# Fitting a minibinder to a DUF1722 protein

The starting design was a 65-residue minibinder that laid an N-terminal loop and two helices against a DUF1722 domain-containing protein from Planococcaceae. Nothing here comes from a binding experiment: every structure and outcome was computed.

Target sequence: MDKKRKEKERLWRTSKYEVLAHSESTYRFIQQRVNEASYDEVARWIDEAKRIEPTTGAVTNAYEHMWGYFKKKATTEERRIVFEQLHRFQHGELVEHDLWKTLYELAERYEETYLLQSTLLVPFKR

Starting binder: MRRFRRLLDDEDLTEEEKLENRLMNLVFDILKAKNPDKPMVEIVAEADKIMKELMRIFGGDDEDQ

Predicted structure:
């Protein structure tokens, strides 16, 4: 009966950080309505959000939210690297791909399965 | 687990931030009800404009007025 609902929940769970990296406002719209929306509506909303050009601020916001999964586990050196990468990104020395790679390495090291399923991090899987 | 930070989690928000979130959701609902065929990104863009005006009226504009 509810295979489509489970597929919708997985779709949103795995896509939400990518949507957030494009726009916090679209993330909020979808998050508040995902339970009542159809799978097709959620898929369409995700596609619409991904067409919005990411800004430095939106990428920073998504990166910091995902970093939150590690902040109590990470070493001092890992924290320094994470924020050095963010600083470099904000100054045009890195691109967002470099930020997602850094988060992937932490997610793999600390076995953060929830983040490893994110569409932002899946491309780094071996 | 209890201190695990979640996106848009009300537990870590001030009362003002909670009110702002509730207002934004009401604006979304109104715009969607009035424009059921409008693309989501257009609804969100208009909601952002309305929220900026509401925050200017209620919170005072800390920027150049």
């Amino acid at each position: 009966m509810d295979k489509k609902r489970k597929e919708k929940e997985r779709l949103w769970r795995t896509s939400k950080y990518e949507v957030l990296a494009h726009s916090e406002s679209t993330y909020r719209f979808i998050q508040q309505r995902v339970n009542e929306a159809s799978y097709d509506e959620v898929a369409r909303w995700i596609d619409e959000a991904k067409r919005i050009e990411p800004t430095t601020g939106a990428v920073t916001n998504a990166y910091e939210h995902m970093w939150g999964y590690f902040k109590k586990k990470a070493t001092t050196e890992e924290r320094r690297i994470v924020f050095e990468q963010l600083h470099r990104f904000q100054h045009g020395e890195l691109v967002e791909h470099d930020l997602w790679k850094t988060l992937y390495e932490l997610a793999e090291r600390y076995e953060e399965t929830y983040l490893l399923q994110s569409t932002l991090l899946v491309p780094f899987k071996r | 687990m209890r201190r695990f930070r979640r996106l848009l989690d009300d537990e870590d928000l001030t009362e003002e931030e909670k009110l702002e979130n509730r207002l934004m959701n009401l604006v979304f609902d109104i715009l969607k009800a009035k424009n059921p065929d409008k693309p989501m990104v257009e609804i969100v863009a208009e909601a952002d404009k309305i929220m900026k005006e509401l925050m200017r009226i209620f919170g005072g504009d800390d920027e150049d007025q």

In the loop, L7 rested on the target's Y17 and H65, and L8 on its Y27. Helix 1 ran along the target from S25 to R33, hydrogen bonding to R28 through N21 and forming a salt bridge to R33 through D29. From helix 2, M40, V41 and V44 covered a patch that included the target's T26, F29, W45 and I52, while D48 hydrogen bonded to the target's S25.

Each variant was built on the best design so far, the baseline, and compared with it.

## Helix 1 and the N-terminal loop

The first variant, N21H in helix 1, was predicted to leave the binder holding the target more tightly. Histidine kept asparagine's hydrogen bond to the target's R28 and also packed against it. A flat ring can lie along an arginine, which may explain the gain, although the pose shifted too. N21H entered the baseline.

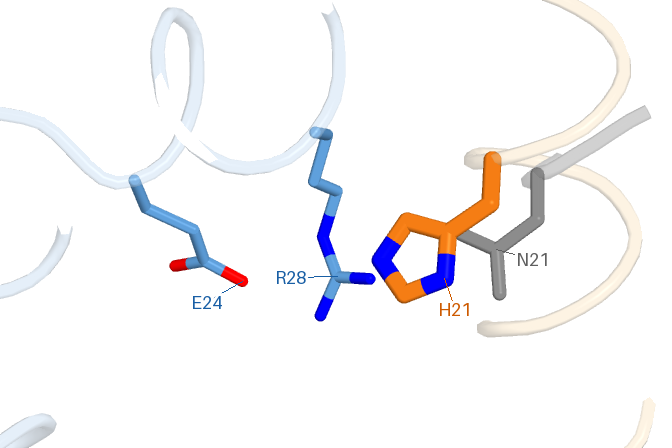
N21H near the target's E24 and R28, with the old side chain in gray, the new one in orange and target residues in blue. Dashes in these pictures mark polar contacts in a single prediction; the description keeps to bonds found in a majority of the models.

With R5P in the loop, the binder's modelled hold stayed about the same. The arginine had no stable partner in this baseline, and proline only grazed the target's E64 in a shifted pose. The baseline kept R5.

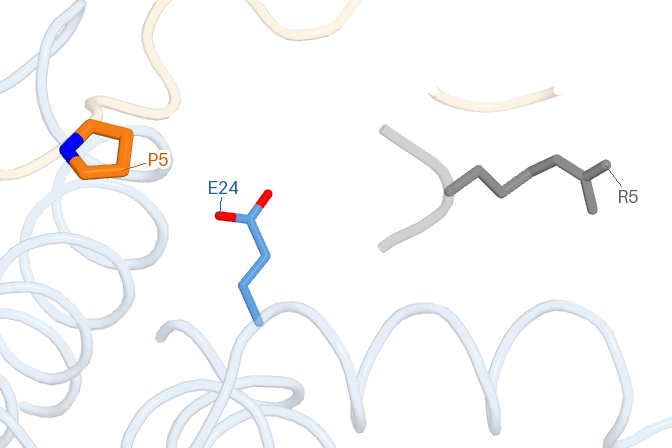
R5P near the target's E24, with the old binder laid onto the new pose.

D9E, further along the loop, made the binder no better or worse in the prediction. Aspartate had just brushed the target's Q31, and the longer glutamate found no lasting contact as the pose moved. It was not retained.

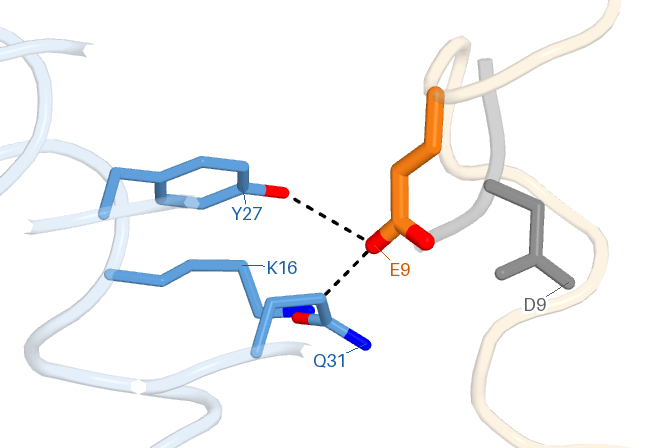
D9E with the target's K16, Y27 and Q31.

Predicted binding improved after L7P, H21N and F28Y were made together. In the loop, L7 had lain against the target's Y17, H65 and Y69; proline instead made a backbone hydrogen bond to its R28. The pose shifted, and the binder's R5 now packed on the target's E64 and H65, forming a salt bridge with E64. Proline restricts the backbone and may have favored this arrangement.

Elsewhere, contacts thinned. The restored N21 only skimmed the target's R28 and Q32, and the binder's Y28 stayed on F29 but lost phenylalanine's contact with R33. The binder's K32 left the target's F29, and V44 left T26. No single replacement can take the credit, and all three went into the baseline.

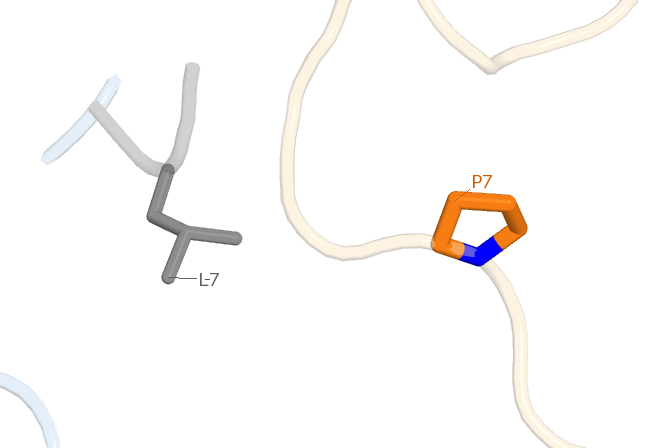
L7P, with the old binder laid onto the new pose and no target residue close enough to draw.

The loop replacement D10F was expected to leave the binder more tightly attached. The contacts do not readily explain this: aspartate had grazed the target's Q32, and phenylalanine touched nothing consistently. The binder's N21 gained a hydrogen bond to Q32, while D29 lost its salt bridge to the target's R33 and M40 stopped packing on the target's E48. The effect may have been indirect, through the loop's shape or charge. D10F was carried forward.

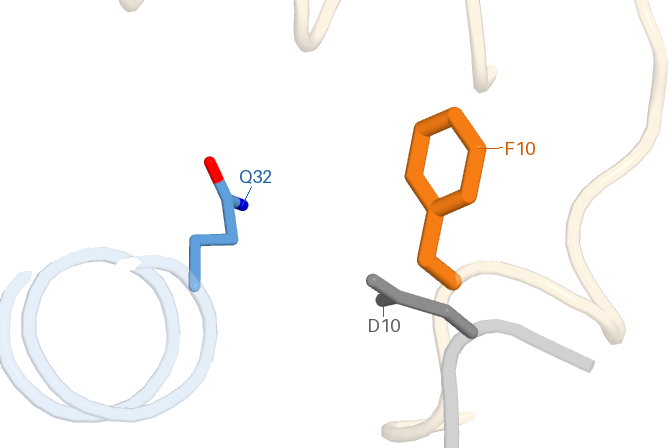
D10F beside the target's Q32.

## Around the target's S25, F29 and Q31

With D48E in helix 2, the predicted grip held steady. Glutamate preserved the hydrogen bond to the target's S25 and added some packing there. Either carboxylate apparently suited the serine hydroxyl, and the baseline kept aspartate.

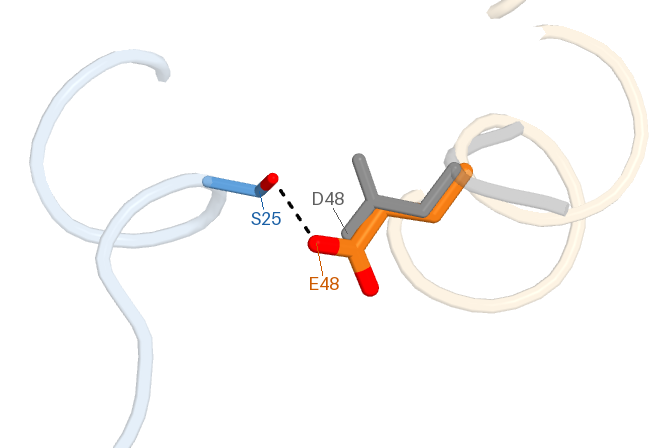
The binder's D48E beside the target's S25.

D9K in the loop made no real difference to computed binding. Lysine gave up the faint touch on the target's Q31 and found no other partner, suggesting that charge mattered little here. D9 stayed.

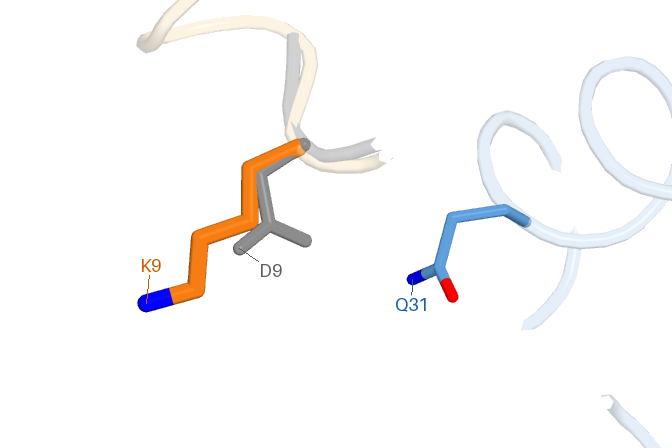
D9K near the target's Q31.

Modelled binding remained comparable after Y28M in helix 1. Methionine lay against the target's F29 as tyrosine had, so a flexible nonpolar chain seemed able to stand in for the ring. The baseline kept tyrosine.

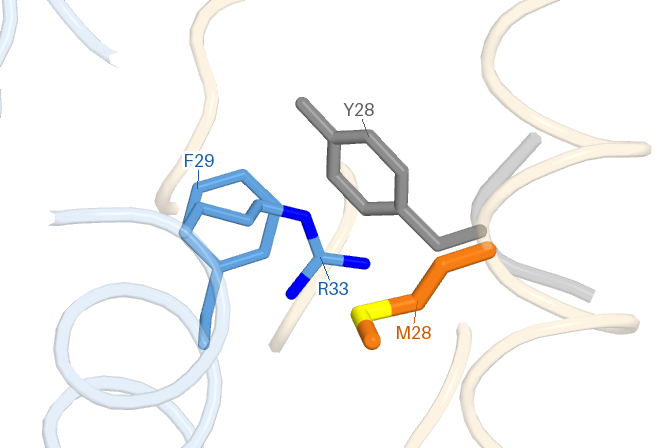
The binder's Y28M with the target's F29 and R33.

D48T in helix 2 was predicted to leave the binder less tightly bound. Threonine still hydrogen bonded to the target's S25. The binder's R6 even gained packing on R28, while D29 and M40 recovered their contacts with the target's R33 and E48. The contacts therefore do not explain the loss, though a neutral hydroxyl may be a weaker partner for serine than either carboxylate, and threonine is less comfortable in a helix. It was set aside.

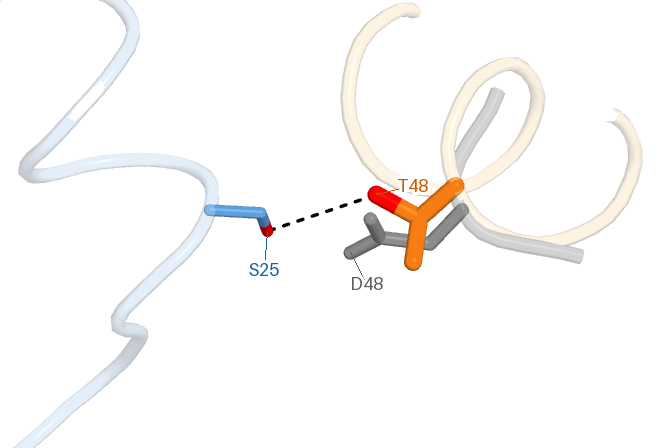
The binder's D48T beside the target's S25.

## The N-terminus and the start of helix 2

With R2S near the N-terminus, the expected hold barely changed. Neither arginine nor serine engaged the target steadily, so there was little at the interface to gain or lose. The baseline was unchanged.

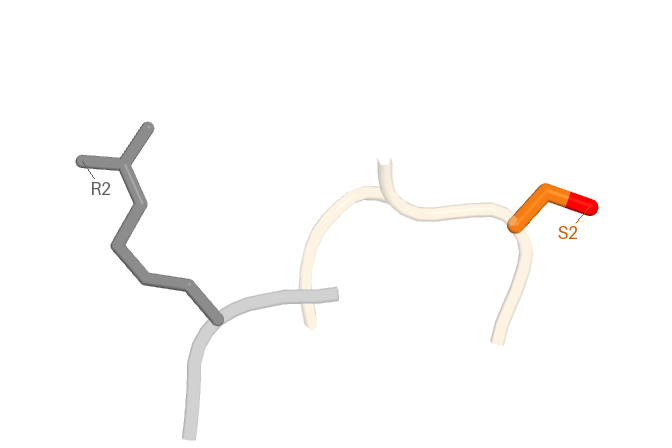
R2S, with the old binder laid onto the new pose and no target residue within drawing range.

M40F in helix 2 made the binder far worse in the prediction. Methionine had nestled against the target's T26, F29 and W45, with a backbone hydrogen bond to its E48. Phenylalanine kept all of this and also packed on the target's I30 and E48. Touching more did not mean fitting better: perhaps the rigid ring crowded a site to which methionine could adapt. M40 stayed.

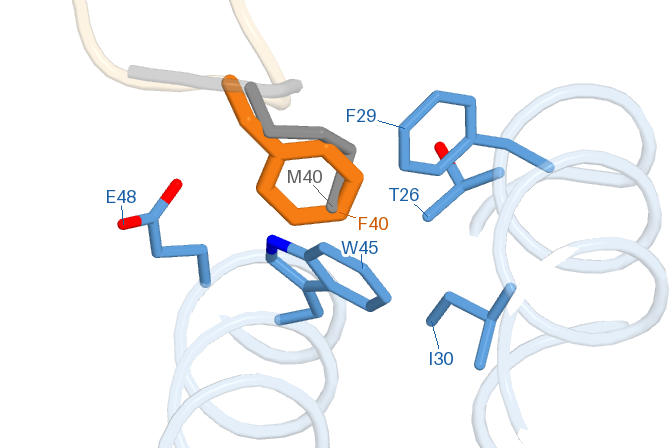
M40F among the target's T26, F29, I30, W45 and E48.

## The loop and the polar face of helix 1

Computed binding deteriorated sharply after the loop replacements R5V, L8E and D9T. Valine lost arginine's packing on the target's H65 and its salt bridge to E64. Glutamate abandoned leucine's seat on the target's L20, Y27 and H65, and threonine lost the light touch on Q31. As the pose shifted, the binder's P7 and N21 also lost their hydrogen bonds. Putting a charge on a largely nonpolar patch is a plausible cause, but the effects cannot be separated here. None was kept.

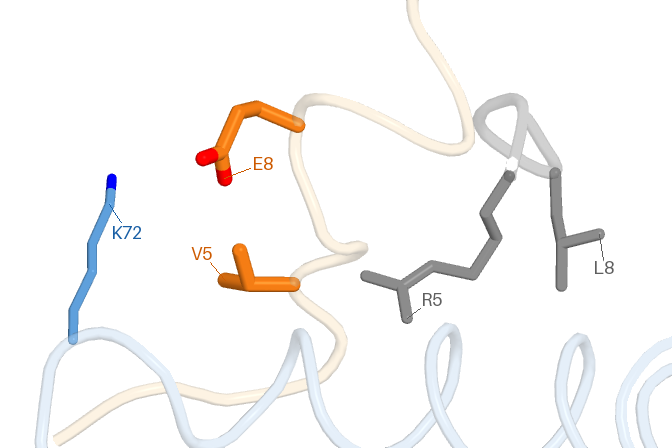
L8E and R5V near the target's K72, with the old binder laid onto the new pose.

P7L in the loop, with N21Y and N25S in helix 1, was predicted to leave the binder much less tightly bound. Leucine only grazed the target's R28, where proline had made a backbone hydrogen bond. Tyrosine traded N21's bond to the target's Q32 for bonding and packing on R28. The binder's N25 had bridged Q32 and R33, but the shorter serine reached only R33.

The shifted pose gave the binder's Y28, D29 and M40 extra contacts, which did not compensate. Losing the bonds to Q32, the proline, or both may have been responsible. The baseline stood.

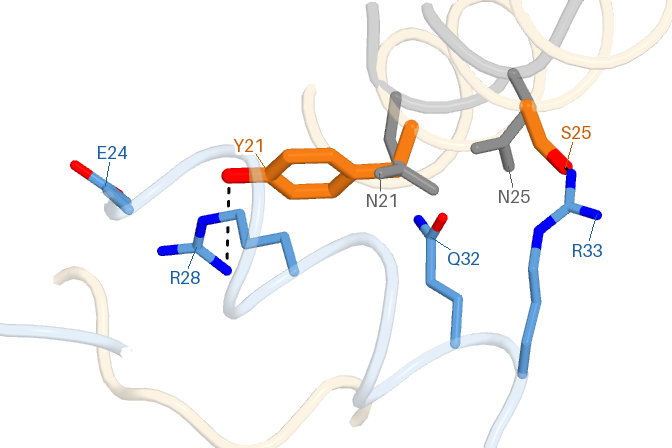
The binder's N25S and N21Y with the target's E24, R28, Q32 and R33.

With L8T alone in the loop, the modelled hold loosened greatly. Threonine left the target's L20, Y27 and H65 and merely brushed K16 and Y17. The pose shifted, and the binder's P7 lost its backbone bond to R28. This single replacement suggests that leucine anchored the loop, a job for which threonine was too short and polar. L8 was retained.

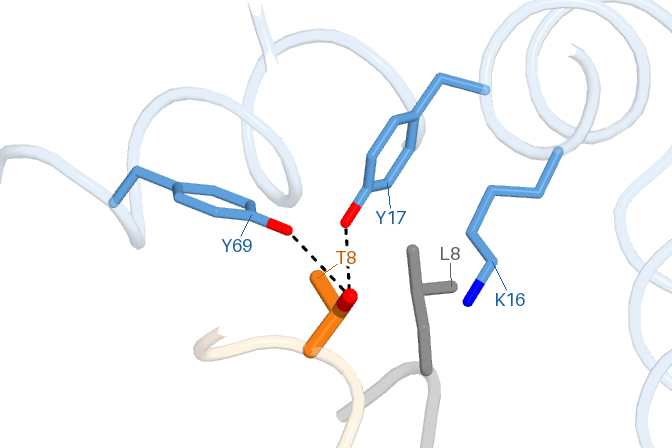
L8T near the target's K16, Y17 and Y69, with the old binder laid onto the new pose.

## Across the loop and both helices

D9N in the loop, with V44Y and D48S in helix 2, made predicted binding far worse. Asparagine lost the marginal contact with the target's Q31. Tyrosine kept valine's packing on the target's S25 and F29 and bonded to the S25 backbone, while serine dropped D48's hydrogen bond to that residue. The binder's N25 lost its bond to R33, though D29 and M40 regained contacts. Since position 9 had tolerated other single replacements, the bulky tyrosine or the missing carboxylate seems the likelier cause. All three were discarded.

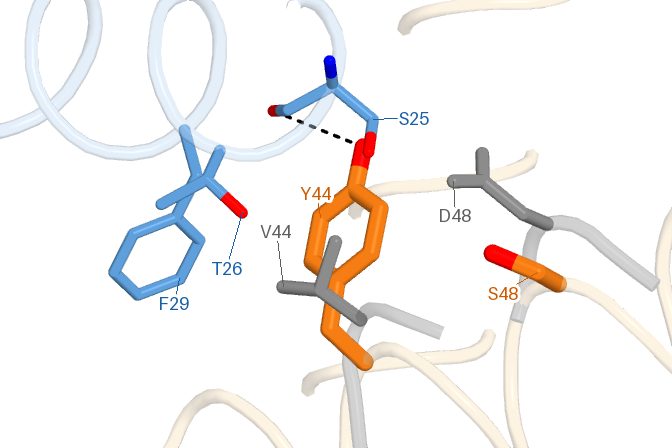
V44Y and D48S with the target's S25, T26 and F29.

Expected binding deteriorated after M1R and R2E at the N-terminus, with N21F in helix 1. Neither terminal position had a steady contact before or after. Phenylalanine packed on the target's R28 but could not supply asparagine's hydrogen bond to Q32. The binder's R6 and L8 gained backbone bonds to the target's H65 and Q31, yet R6 also came close to the similarly charged R28. That repulsion or the lost bond may have contributed, and the variant was dropped.

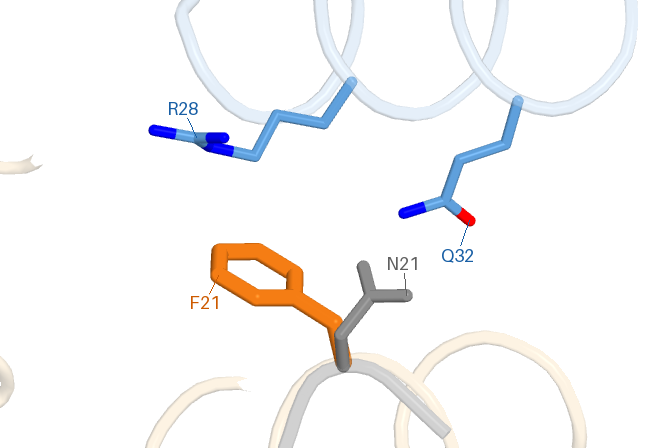
N21F with the target's R28 and Q32.

D9Q in the loop was predicted to leave the binder attached about as tightly as before. Like glutamate and lysine, glutamine lost the slight touch on the target's Q31 at no apparent cost. The baseline again kept D9.

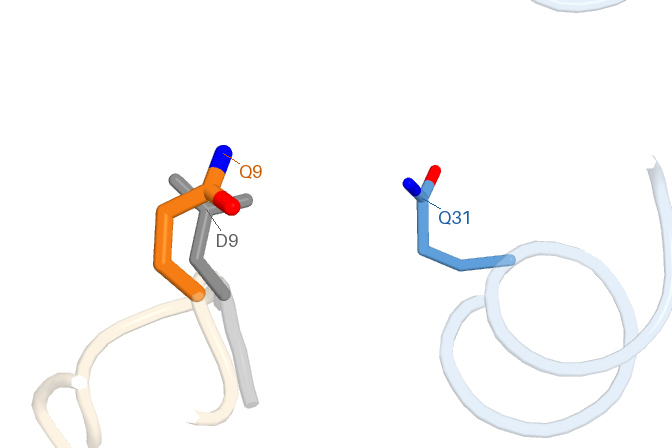
D9Q near the target's Q31.

With L8Q, Y28W and P39E together, the computed hold loosened severely. Glutamine lost the loop leucine's contacts with the target's L20, Y27 and H65. In helix 1, tryptophan spread beyond the target's F29 onto R28, Q32 and R33. Just before helix 2, proline had grazed the target's E48; glutamate formed a salt bridge with R51 but pressed against E48, a like charge. The binder adopted a different pose. The loss fits the other replacements of L8, although bulk and repulsion may have added to it. None was adopted.

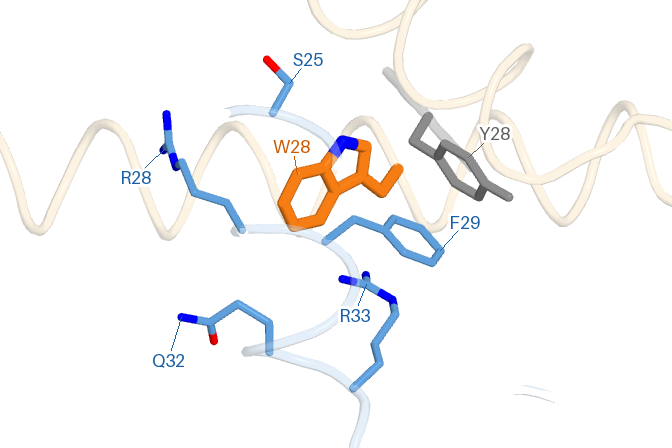
The binder's Y28W with the target's S25, R28, F29, Q32 and R33.

## What this target wants

The best design was the baseline established by D10F. It differed from the start by L7P, D10F and F28Y, with position 21 back to asparagine. Its predicted binding was far better than the starting design's, and its interface was modelled with confidence.

Final binder: MRRFRRPLDFEDLTEEEKLENRLMNLVYDILKAKNPDKPMVEIVAEADKIMKELMRIFGGDDEDQ

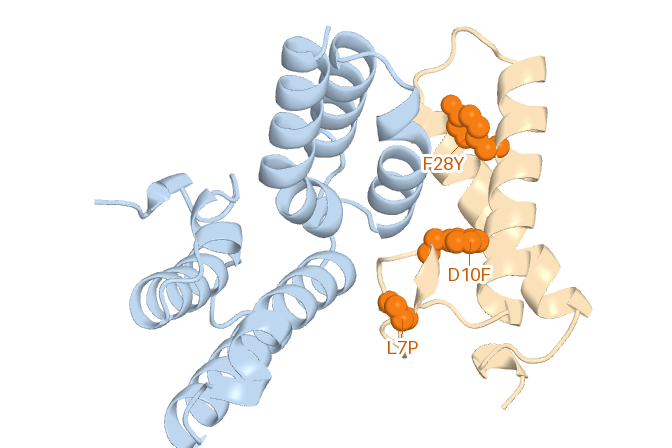
The final complex, with the target in pale blue, the binder in pale orange and side chains that differ from the start as orange spheres.

In the loop, the predictions favor leucine at binder position 8, seated on the target's L20, Y27 and H65. Every variant with a polar or charged residue there fared far worse. P7 bonding to the target's R28 and R5 pairing with E64 belong to the favored arrangement, though neither was tested alone in that pose. Phenylalanine was preferred to aspartate at position 10 without a steady contact, while positions 2 and 9 were tolerant.

On helix 1, the favored design offers hydrogen-bonding side chains to the target's Q32 and R33 through N21 and N25, although histidine helped at 21 in the earlier setting. Either tyrosine or methionine at binder position 28 can cover the target's F29.

On helix 2, the predictions favor flexible M40 against the target's T26, F29 and W45, and a carboxylate at binder position 48 facing S25. Compact V44 and V41, the latter never varied, complete the nonpolar surface. Phenylalanine at 40 and threonine at 48 are best avoided. Tyrosine at 44 and like charges near the target's R28 or E48 also deserve caution, though they appeared only in combined variants.